# Designing an antibody against a DUF1904 protein

The target, a DUF1904 domain-containing protein from Fictibacillus arsenicus: MPFIRFTGFNRETLEIFAPSLIEKIATIANIQKDTIKLELHKTEPLTQSPPSIEILIFPRDQQTFDSLSSLIYEILSKYGYTNVHIFFQLLSPLLYYKNGVSIDESIYFKKFNS

The starting antibody Fv: VH: EVQLVESGGGLVQPGGSLRLSCAASGFTFSSYDMSWVRQAPGKGPEWVANILQAPSNKHYVDSVKGRFTISRDNAKNSLYLQMNSLRAEDTAVYYCARSTSGGWYLDYWGQGTLVTVSS VL: DIQMTQSPSSLSASVGDRVTVTCRASEFVYKDLNWYQQKPGKAPKVLIYAADRLQSGVPSRFSGSGSGTDFTLTISSLQPEDFATYYCQQDLKIERTFGQGTKLEIK

Predicted structure:
């Protein structure tokens, strides 16, 4: 389910490391690769702003967030992005809808645990 | 100083069991992913198992799935490998190794403990 | 399973020589490739990570290059202490795999 939104990044550079990033995020978060949505957000910053990554994700333990953050930082640093701000926005499965139907907790746990 | 010290190796018959331990010191153990890597005589290393910071997130090489169980006790700074239904091909030096969540390379290794499976 | 193939299997060289070892992955591994050195009776030690990044404390005569499937470890001026076996290892997947090794012997 996660949406991963990159702000202040170069498209060409993102495309180089995105497949490696997707592979490793799927492992750490224990999800299927095809559920990960990477997005490049174009903005016009009004102040000096660091590159940032907003991650919309269902709840996880703190160790998973720590691992995801470390992974993303390490990969980005290989490609010259060393001052990146990463933050998580937690979504509820009960408030996430596909085709007008919410994803309940039992469907979420089955997908997450299988 | 990062230190990893393996123990629990020895001689065991096929079908037997052993439990390996790795005592960690010199770093915040709970902040690192841990692996077991083995090396058979005259062969290259083979990664066996790993456990992430989230202890329920475990991975194994196919040849040991269902027989080996990796675990960690962060309060004791200890990593374990329970090895059941041992086979002759499991004979190797077993190393405890560390990686960060962002870098999956193995930056520190212990001295290893020898496991010999022989009838 | 991503198979890693090293070449050559063994190599003899003199102190001061430039030495090159290659590694080929059976699948595209981007830059997720590491190099380890192992001396007899010792555990492996990481030299290079992320294809071309030098681990702290490793002499600058060691360098790595490549991406995708073909990778190279280079020792620019061989020293007597570089007599060892060298392994490449992919870490694109959590199920890491190592090459079979290249034994470097000093003439």
């Amino acid at each position: 389910m996660p949406f991963i939104r990159f702000t202040g990044f170069n498209r060409e550079t993102l495309e180089i490391f995105a497949p490696s990033l997707i592979e490793k995020i799927a492992t750490i978060a224990n999800i299927q690769k095809d559920t990960i949505k990477l997005e490049l957000h174009k903005t016009e910053p009004l102040t000096q702003s660091p590159p940032s990554i907003e991650i919309l994700i269902f709840p996880r333990d703190q160790q998973t967030f720590d691992s995801l953050s470390s992974l993303i930082y390490e990969i980005l640093s290989k490609y010259g992005y060393t001052n990146v701000h990463i933050f998580f926005q937690l979504l509820s499965p009960l408030l996430y809808y596909k085709n007008g139907v919410s994803i309940d907790e039992s469907i979420y746990f089955k997908k997450f645990n299988s | 100083e990062v230190q990893l010290v393996e123990s629990g190796g020895g001689l065991v018959q096929p079908g037997g069991s052993l439990r390996l331990s790795c005592a960690a010191s010199g770093f915040t153990f709970s902040s690192y992913d841990m692996s077991w890597v083995r090396q058979a005589p005259g062969k290259g290393p083979e990664w066996v198992a790993n456990i992430l910071q989230a202890p329920s997130n475990k991975h194994y090489v196919d040849s040991v799935k269902g027989r080996f169980t990796i675990s960690r006790d962060n309060a004791k700074n200890s990593l374990y490998l329970q090895m059941n239904s041992l086979r002759a091909e499991d004979t190797a030096v077993y190393y405890c190794a560390r990686s960060t969540s962002g870098g999956w390379y193995l930056d520190y290794w212990g001295q290893g403990t020898l496991v010999t499976v022989s009838s | 399973d991503i198979q890693m193939t090293q070449s050559p299997s063994s190599l003899s060289a003199s102190v001061g020589d430039r030495v090159t070892v290659t590694c080929r992955a059976s699948e595209f591994v981007y830059k997720d490739l590491n190099w380890y050195q192992q001396k007899p009776g010792k555990a492996p030690k990481v030299l290079i990570y992320a294809a071309d990044r030098l681990q702290s404390g490793v002499p600058s005569r060691f360098s790595g290059s490549g991406s995708g499937t073909d990778f190279t470890l280079t020792i620019s001026s061989l020293q007597p202490e570089d007599f060892a076996t060298y392994y490449c290892q992919q870490d694109l997947k959590i199920e890491r795999t190592f090459g079979q090794g290249t034994k470097l012997e000093i003439k």

The site is mostly helical, drawing on target residues from Ile16 to Ile28 and from Asp61 to Tyr79. Antibody residues carry H: for the heavy chain or L: for the light, numbered sequentially along each chain; unprefixed residues belong to the target. All structures and binding effects here are computed, not measured. Each step modifies the incumbent, the best design so far, and is compared with it.

## Step 1

Problem: What does glutamate in place of H:Asn57, in CDR-H2, do?

Solution: Predicted affinity is much lower, and the starting design remains the incumbent. Asparagine hydrogen-bonds to the backbone of Thr27 and Ile28, whereas the variant yields no reliable bound structure. Glutamate is longer and lacks an amide donor, so it probably cannot reproduce those bonds.

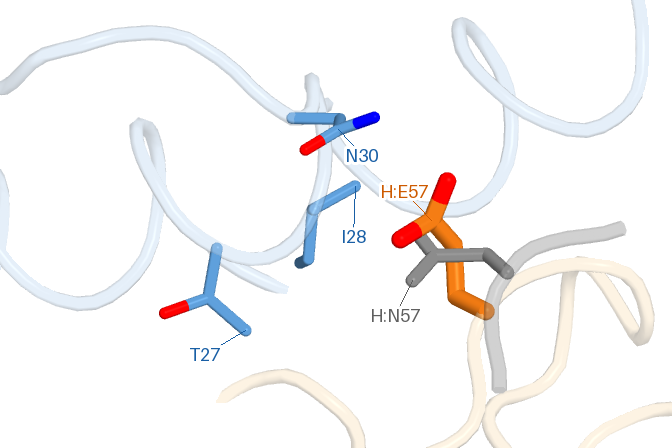
Glutamate in place of H:Asn57 near Thr27, Ile28 and Asn30, with the old side chain gray, the new one orange and target residues blue. In every panel, a dashed line is a polar contact in that particular model; the text follows the consensus of the predictions, so the two can differ.

## Step 2

Problem: How does tyrosine in place of H:Gly102, in CDR-H3, fare?

Solution: It is expected to hurt and is dropped. Glycine only grazes Ser70, Leu71 and Glu74. Tyrosine packs against Ser70 and Glu74, but L:Lys93 loses its salt bridge to Glu23, along with its proximity to the like-charged Lys33. Accommodating the ring may shift the antibody.

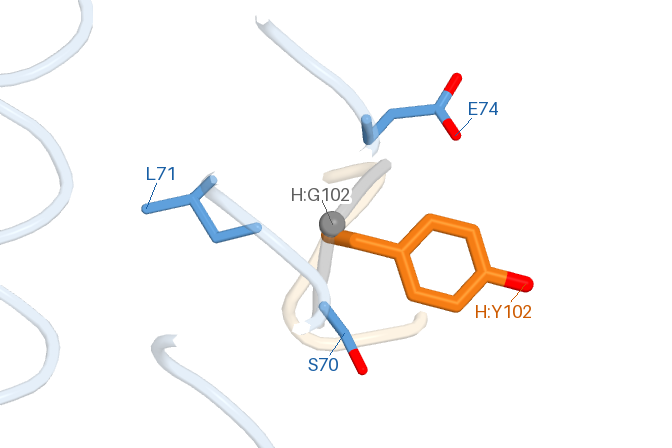
Tyrosine in place of H:Gly102, with Ser70, Leu71 and Glu74.

## Step 3

Problem: What follows from leucine in place of H:Gly103, also in CDR-H3?

Solution: Predicted affinity is higher, making this the incumbent. Glycine scarcely reaches Glu74; leucine hydrogen-bonds to it through the backbone, and H:Thr100 gains a hydrogen bond to it too. Since leucine is less flexible than glycine, it may steady the loop in a useful shape.

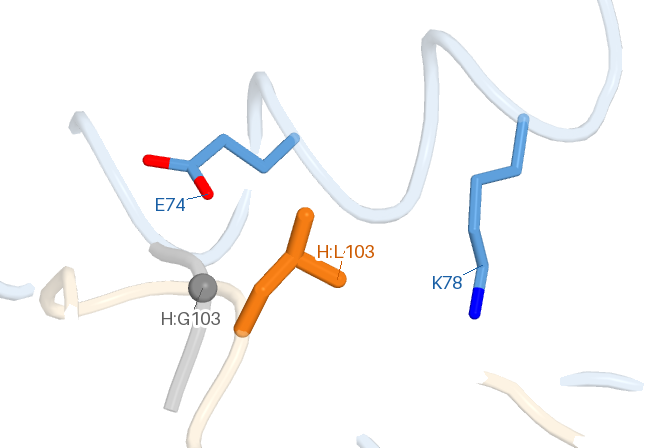
Leucine in place of H:Gly103, with Glu74 and Lys78.

## Step 4

Problem: What happens with tyrosine in place of H:Leu52, in CDR-H2?

Solution: The replacement is expected to hurt badly and is discarded. Leucine rests against Ile28, a natural hydrophobic pairing, while tyrosine lies against Thr27 instead. L:Asp32 gains a salt bridge to Lys78 and L:Ala50 packs against that lysine, but these apparently cannot compensate for a poorer fit at Ile28.

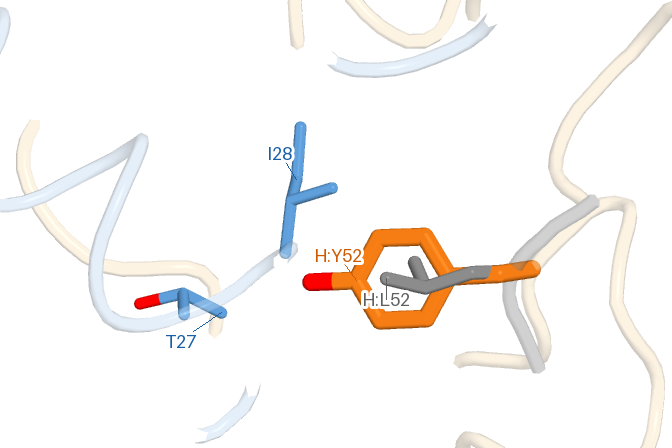
Tyrosine in place of H:Leu52, with Thr27 and Ile28.

## Step 5

Problem: What is the joint effect of arginine in place of H:Gln53 (CDR-H2) and isoleucine in place of L:Arg53 (CDR-L2)?

Solution: Together they are expected to help, and both are kept. Where glutamine brushes Gln63, Asp66 and Ser67, arginine packs against Asp66 and Ser67 and forms a salt bridge with Asp66. Isoleucine gives up a hydrogen bond to the Lys78 backbone but keeps the packing there, and removes a positive charge near that lysine. H:Ala54 now meets Gln63, and L:Ala50 meets Lys78. This step cannot divide the credit.

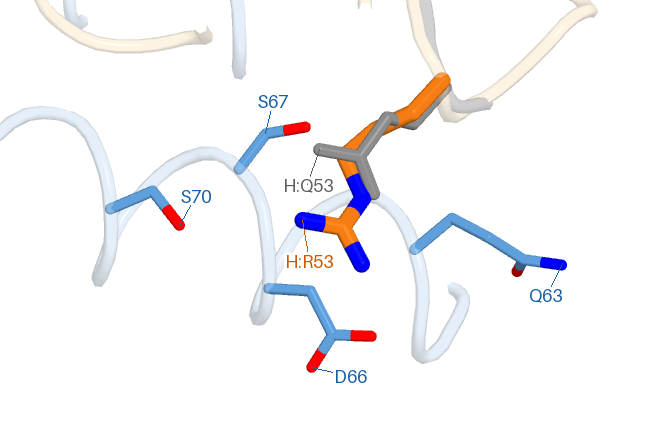
Arginine in place of H:Gln53, with Gln63, Asp66, Ser67 and Ser70.

## Step 6

Problem: How does glutamate in place of H:Gly102 affect the design?

Solution: Predicted affinity falls steeply, so glycine stays. In the incumbent, glycine makes a backbone hydrogen bond to Glu74; with glutamate, no dependable complex emerges. Repulsion from Glu74 is plausible, but neutral tyrosine also fared poorly, suggesting that bulk itself is unwelcome.

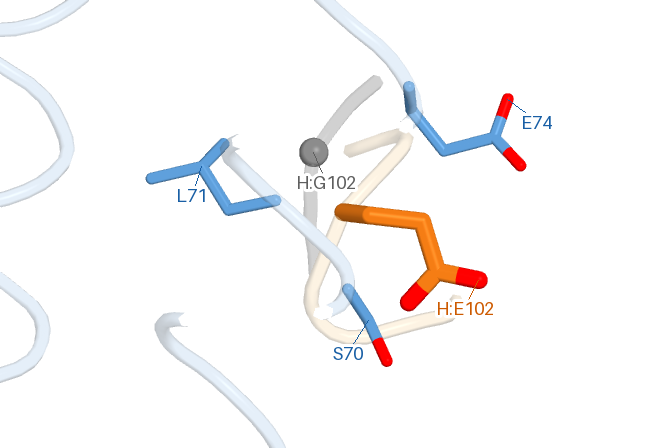
Glutamate in place of H:Gly102, with Ser70, Leu71 and Glu74.

## Step 7

Problem: What comes of phenylalanine in place of L:Leu92, in CDR-L3?

Solution: Predicted affinity is about the same, and the incumbent stands. Both side chains lie against Ser20 and Glu23. This polar surface seems to accept either hydrophobic shape without rewarding the larger one.

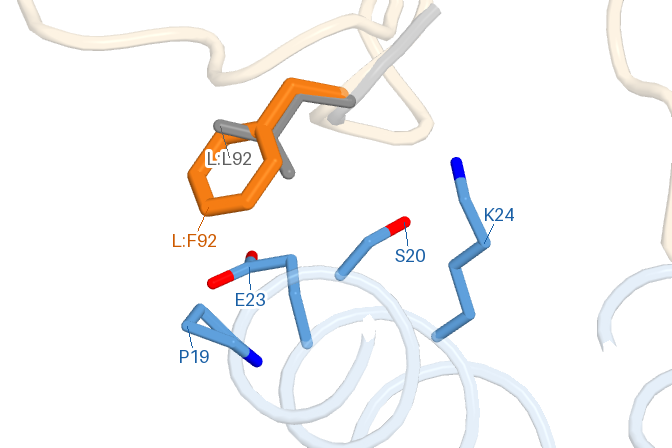
Phenylalanine in place of L:Leu92, with Pro19, Ser20, Glu23 and Lys24.

## Step 8

Problem: What does phenylalanine in place of L:Tyr30, in CDR-L1, do?

Solution: The expected effect is neutral, and tyrosine is retained. Either ring packs against Pro19, as aromatic rings often do with proline, so the hydroxyl appears to add little.

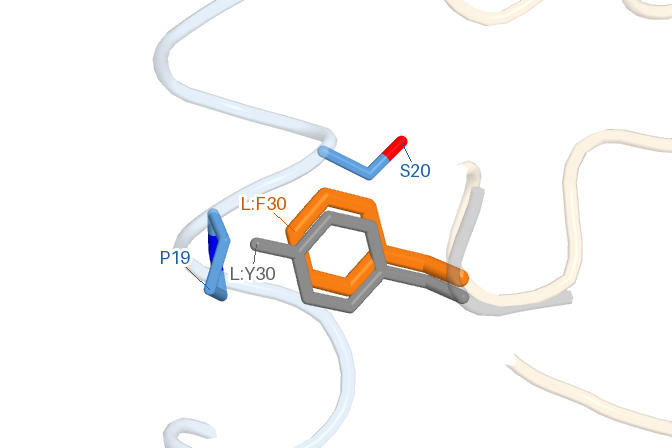
Phenylalanine in place of L:Tyr30, with Pro19 and Ser20.

## Step 9

Problem: How does alanine in place of L:Asp32, in CDR-L1, fare?

Solution: Predicted affinity is far lower, and the replacement is rejected. Aspartate hydrogen-bonds to Ser20 and forms a salt bridge with Lys24. Alanine can do neither, and the variant cannot be placed on the target with confidence, which suggests that the carboxylate is an anchor.

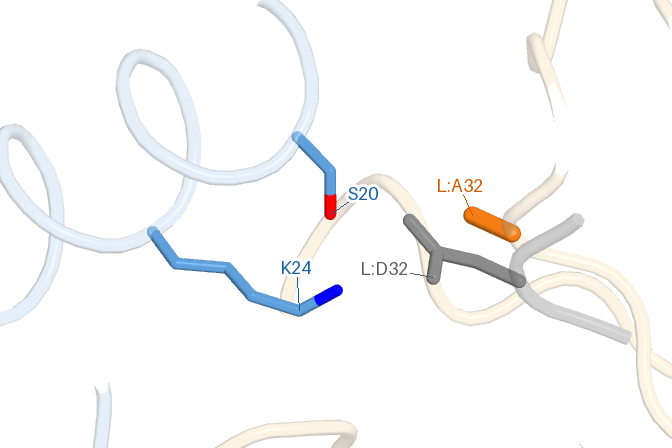
Alanine in place of L:Asp32, with Ser20 and Lys24.

## Step 10

Problem: What results from leucine in place of H:Arg53 together with alanine in place of H:Asn57?

Solution: The pair is expected to hurt, and neither is kept. Leucine loses arginine's packing and Asp66 salt bridge, only skimming Gln63 and Ser67. Alanine makes no lasting contact where asparagine bonded to the Thr27 and Ile28 backbone. The packing of H:Ala54 against Gln63 and a backbone hydrogen bond between L:Asp91 and Lys24 also disappear. Either replacement, or both, could be responsible.

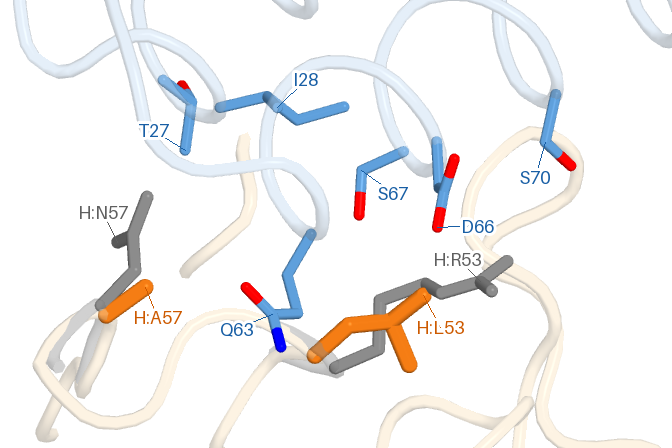
Leucine in place of H:Arg53 and alanine in place of H:Asn57, with Thr27, Ile28, Gln63, Asp66, Ser67 and Ser70.

## Step 11

Problem: What happens with lysine in place of L:Tyr49, in the framework?

Solution: Predicted affinity is lower, so tyrosine remains. Neither residue touches the target consistently, but H:Leu103 stops packing against Glu74. Tyrosine may support CDR-H3, or the added charge may sit poorly near Lys78; the contacts do not settle it.

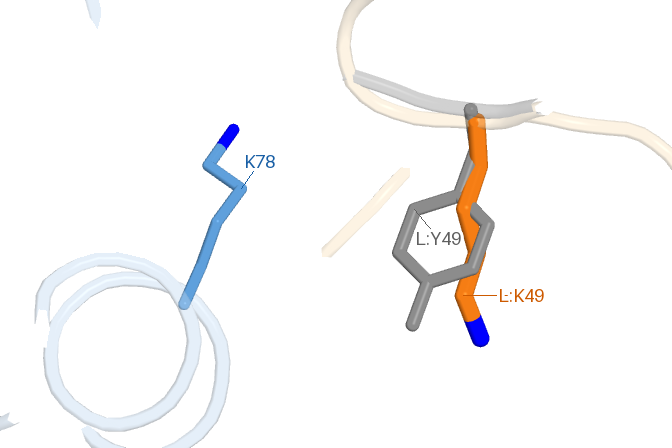
Lysine in place of L:Tyr49, with Lys78.

## Step 12

Problem: What is the effect of histidine in place of H:Ser101, in CDR-H3?

Solution: It is expected to help and joins the incumbent. Serine packs against and hydrogen-bonds to Ser67, whereas histidine merely grazes Ser70. H:Arg53 takes up a hydrogen bond to Ser67 and packs against Gln63, but loses its salt bridge to Asp66. These exchanges do not clearly explain the gain.

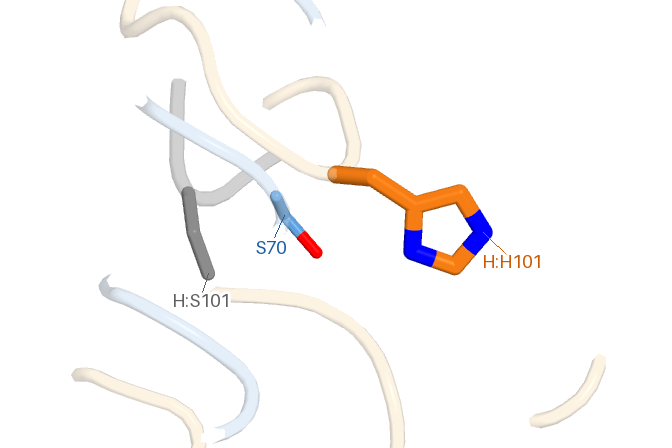
Histidine in place of H:Ser101 near Ser70, with the old binder overlaid on the new pose.

## Step 13

Problem: How does the design respond to isoleucine in place of H:Leu103 plus phenylalanine in place of L:Asp32?

Solution: Predicted affinity drops sharply, and the incumbent is unchanged. Leucine's packing against Glu74 and aspartate's bonds to Ser20 and Lys24 give way to a complex too uncertain to interpret. Losing the carboxylate could suffice, as step 9 suggests, but isoleucine's own effect is unknown.

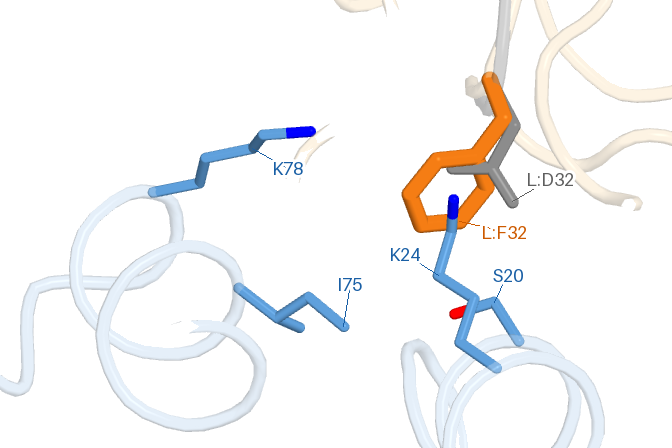
Phenylalanine in place of L:Asp32, with Ser20, Lys24, Ile75 and Lys78.

## Step 14

Problem: What does glutamine in place of H:Arg53, restoring the starting residue, do?

Solution: The reversal is expected to hurt, so arginine stays. Glutamine preserves the Gln63 packing and Ser67 hydrogen bond but loses the packing against Asp66. Arginine's reach, and perhaps its charge, seems useful even without a salt bridge.

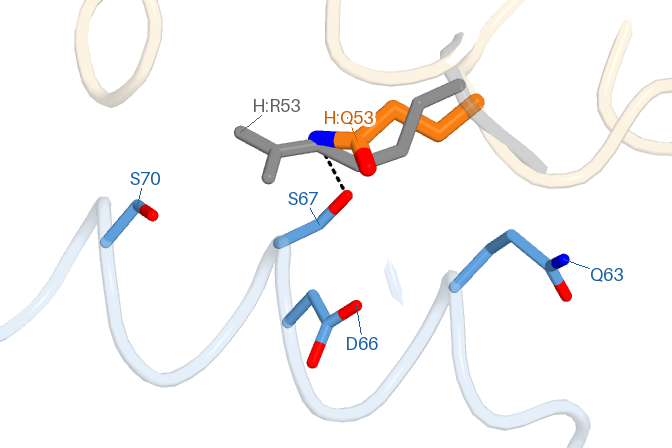
Glutamine in place of H:Arg53, with Gln63, Asp66, Ser67 and Ser70.

## Step 15

Problem: What follows from phenylalanine in place of L:Lys31, in CDR-L1?

Solution: Predicted affinity is higher, and the replacement is adopted. Lysine has no stable contact, while phenylalanine nestles among Phe17, Ser20, Ile75, Lys78 and Tyr79. H:Leu103 also gains packing against Ile75, L:Ala50 a backbone hydrogen bond to Lys78, and L:Asp52 a salt bridge to Lys78. The ring probably fills a largely hydrophobic patch, and removing the charge may ease the approach to Lys78.

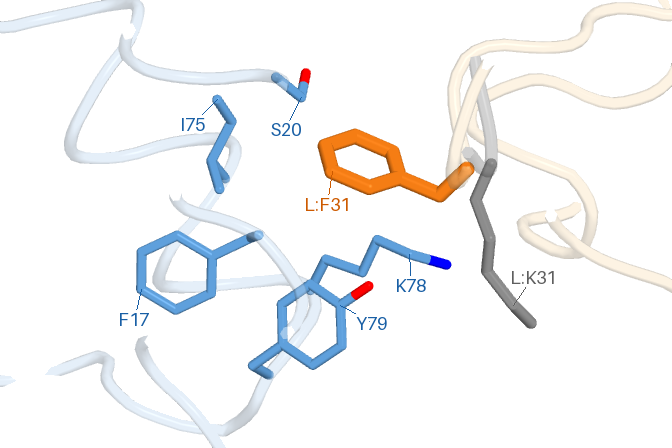
Phenylalanine in place of L:Lys31, with Phe17, Ser20, Ile75, Lys78 and Tyr79.

## The resulting design

The best design overall carries H:Arg53, H:His101, H:Leu103, L:Phe31 and L:Ile53. Its predicted affinity is far higher than that of the start, and its interface is modelled with confidence.

Its sequence: VH: EVQLVESGGGLVQPGGSLRLSCAASGFTFSSYDMSWVRQAPGKGPEWVANILRAPSNKHYVDSVKGRFTISRDNAKNSLYLQMNSLRAEDTAVYYCARSTHGLWYLDYWGQGTLVTVSS VL: DIQMTQSPSSLSASVGDRVTVTCRASEFVYFDLNWYQQKPGKAPKVLIYAADILQSGVPSRFSGSGSGTDFTLTISSLQPEDFATYYCQQDLKIERTFGQGTKLEIK

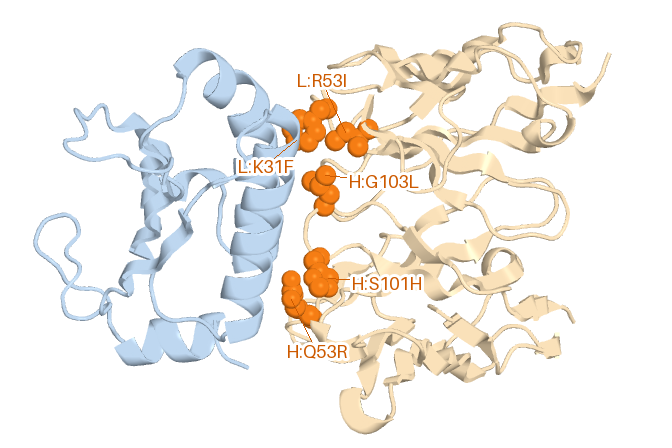
The whole final complex, with the target pale blue, the binder pale orange and side chains that differ from the start as orange spheres.

## What this target wants

The predictions favor precise polar partners: a carboxylate at L:32 for Ser20 and Lys24, asparagine at H:57 for the Thr27 and Ile28 backbone, and a long arginine at H:53 for Gln63, Asp66 and Ser67. In CDR-H3, they favor glycine at H:102 and leucine at H:103, both with backbone bonds to Glu74, and histidine at H:101 for less evident reasons.

Hydrophobic packing is favored from phenylalanine at L:31, beside Phe17, Ile75 and Tyr79, and leucine at H:52, against Ile28. L:30 accepts tyrosine or phenylalanine, and L:92 leucine or phenylalanine. H:Trp104, lying across Lys24, Thr27 and Ile28, and L:Lys93, paired with Glu23, also contribute contacts but were never varied.

The predictions argue against removing the L:32 carboxylate, placing glutamate at H:57, adding bulk at H:52 or H:102, and putting lysine at L:49.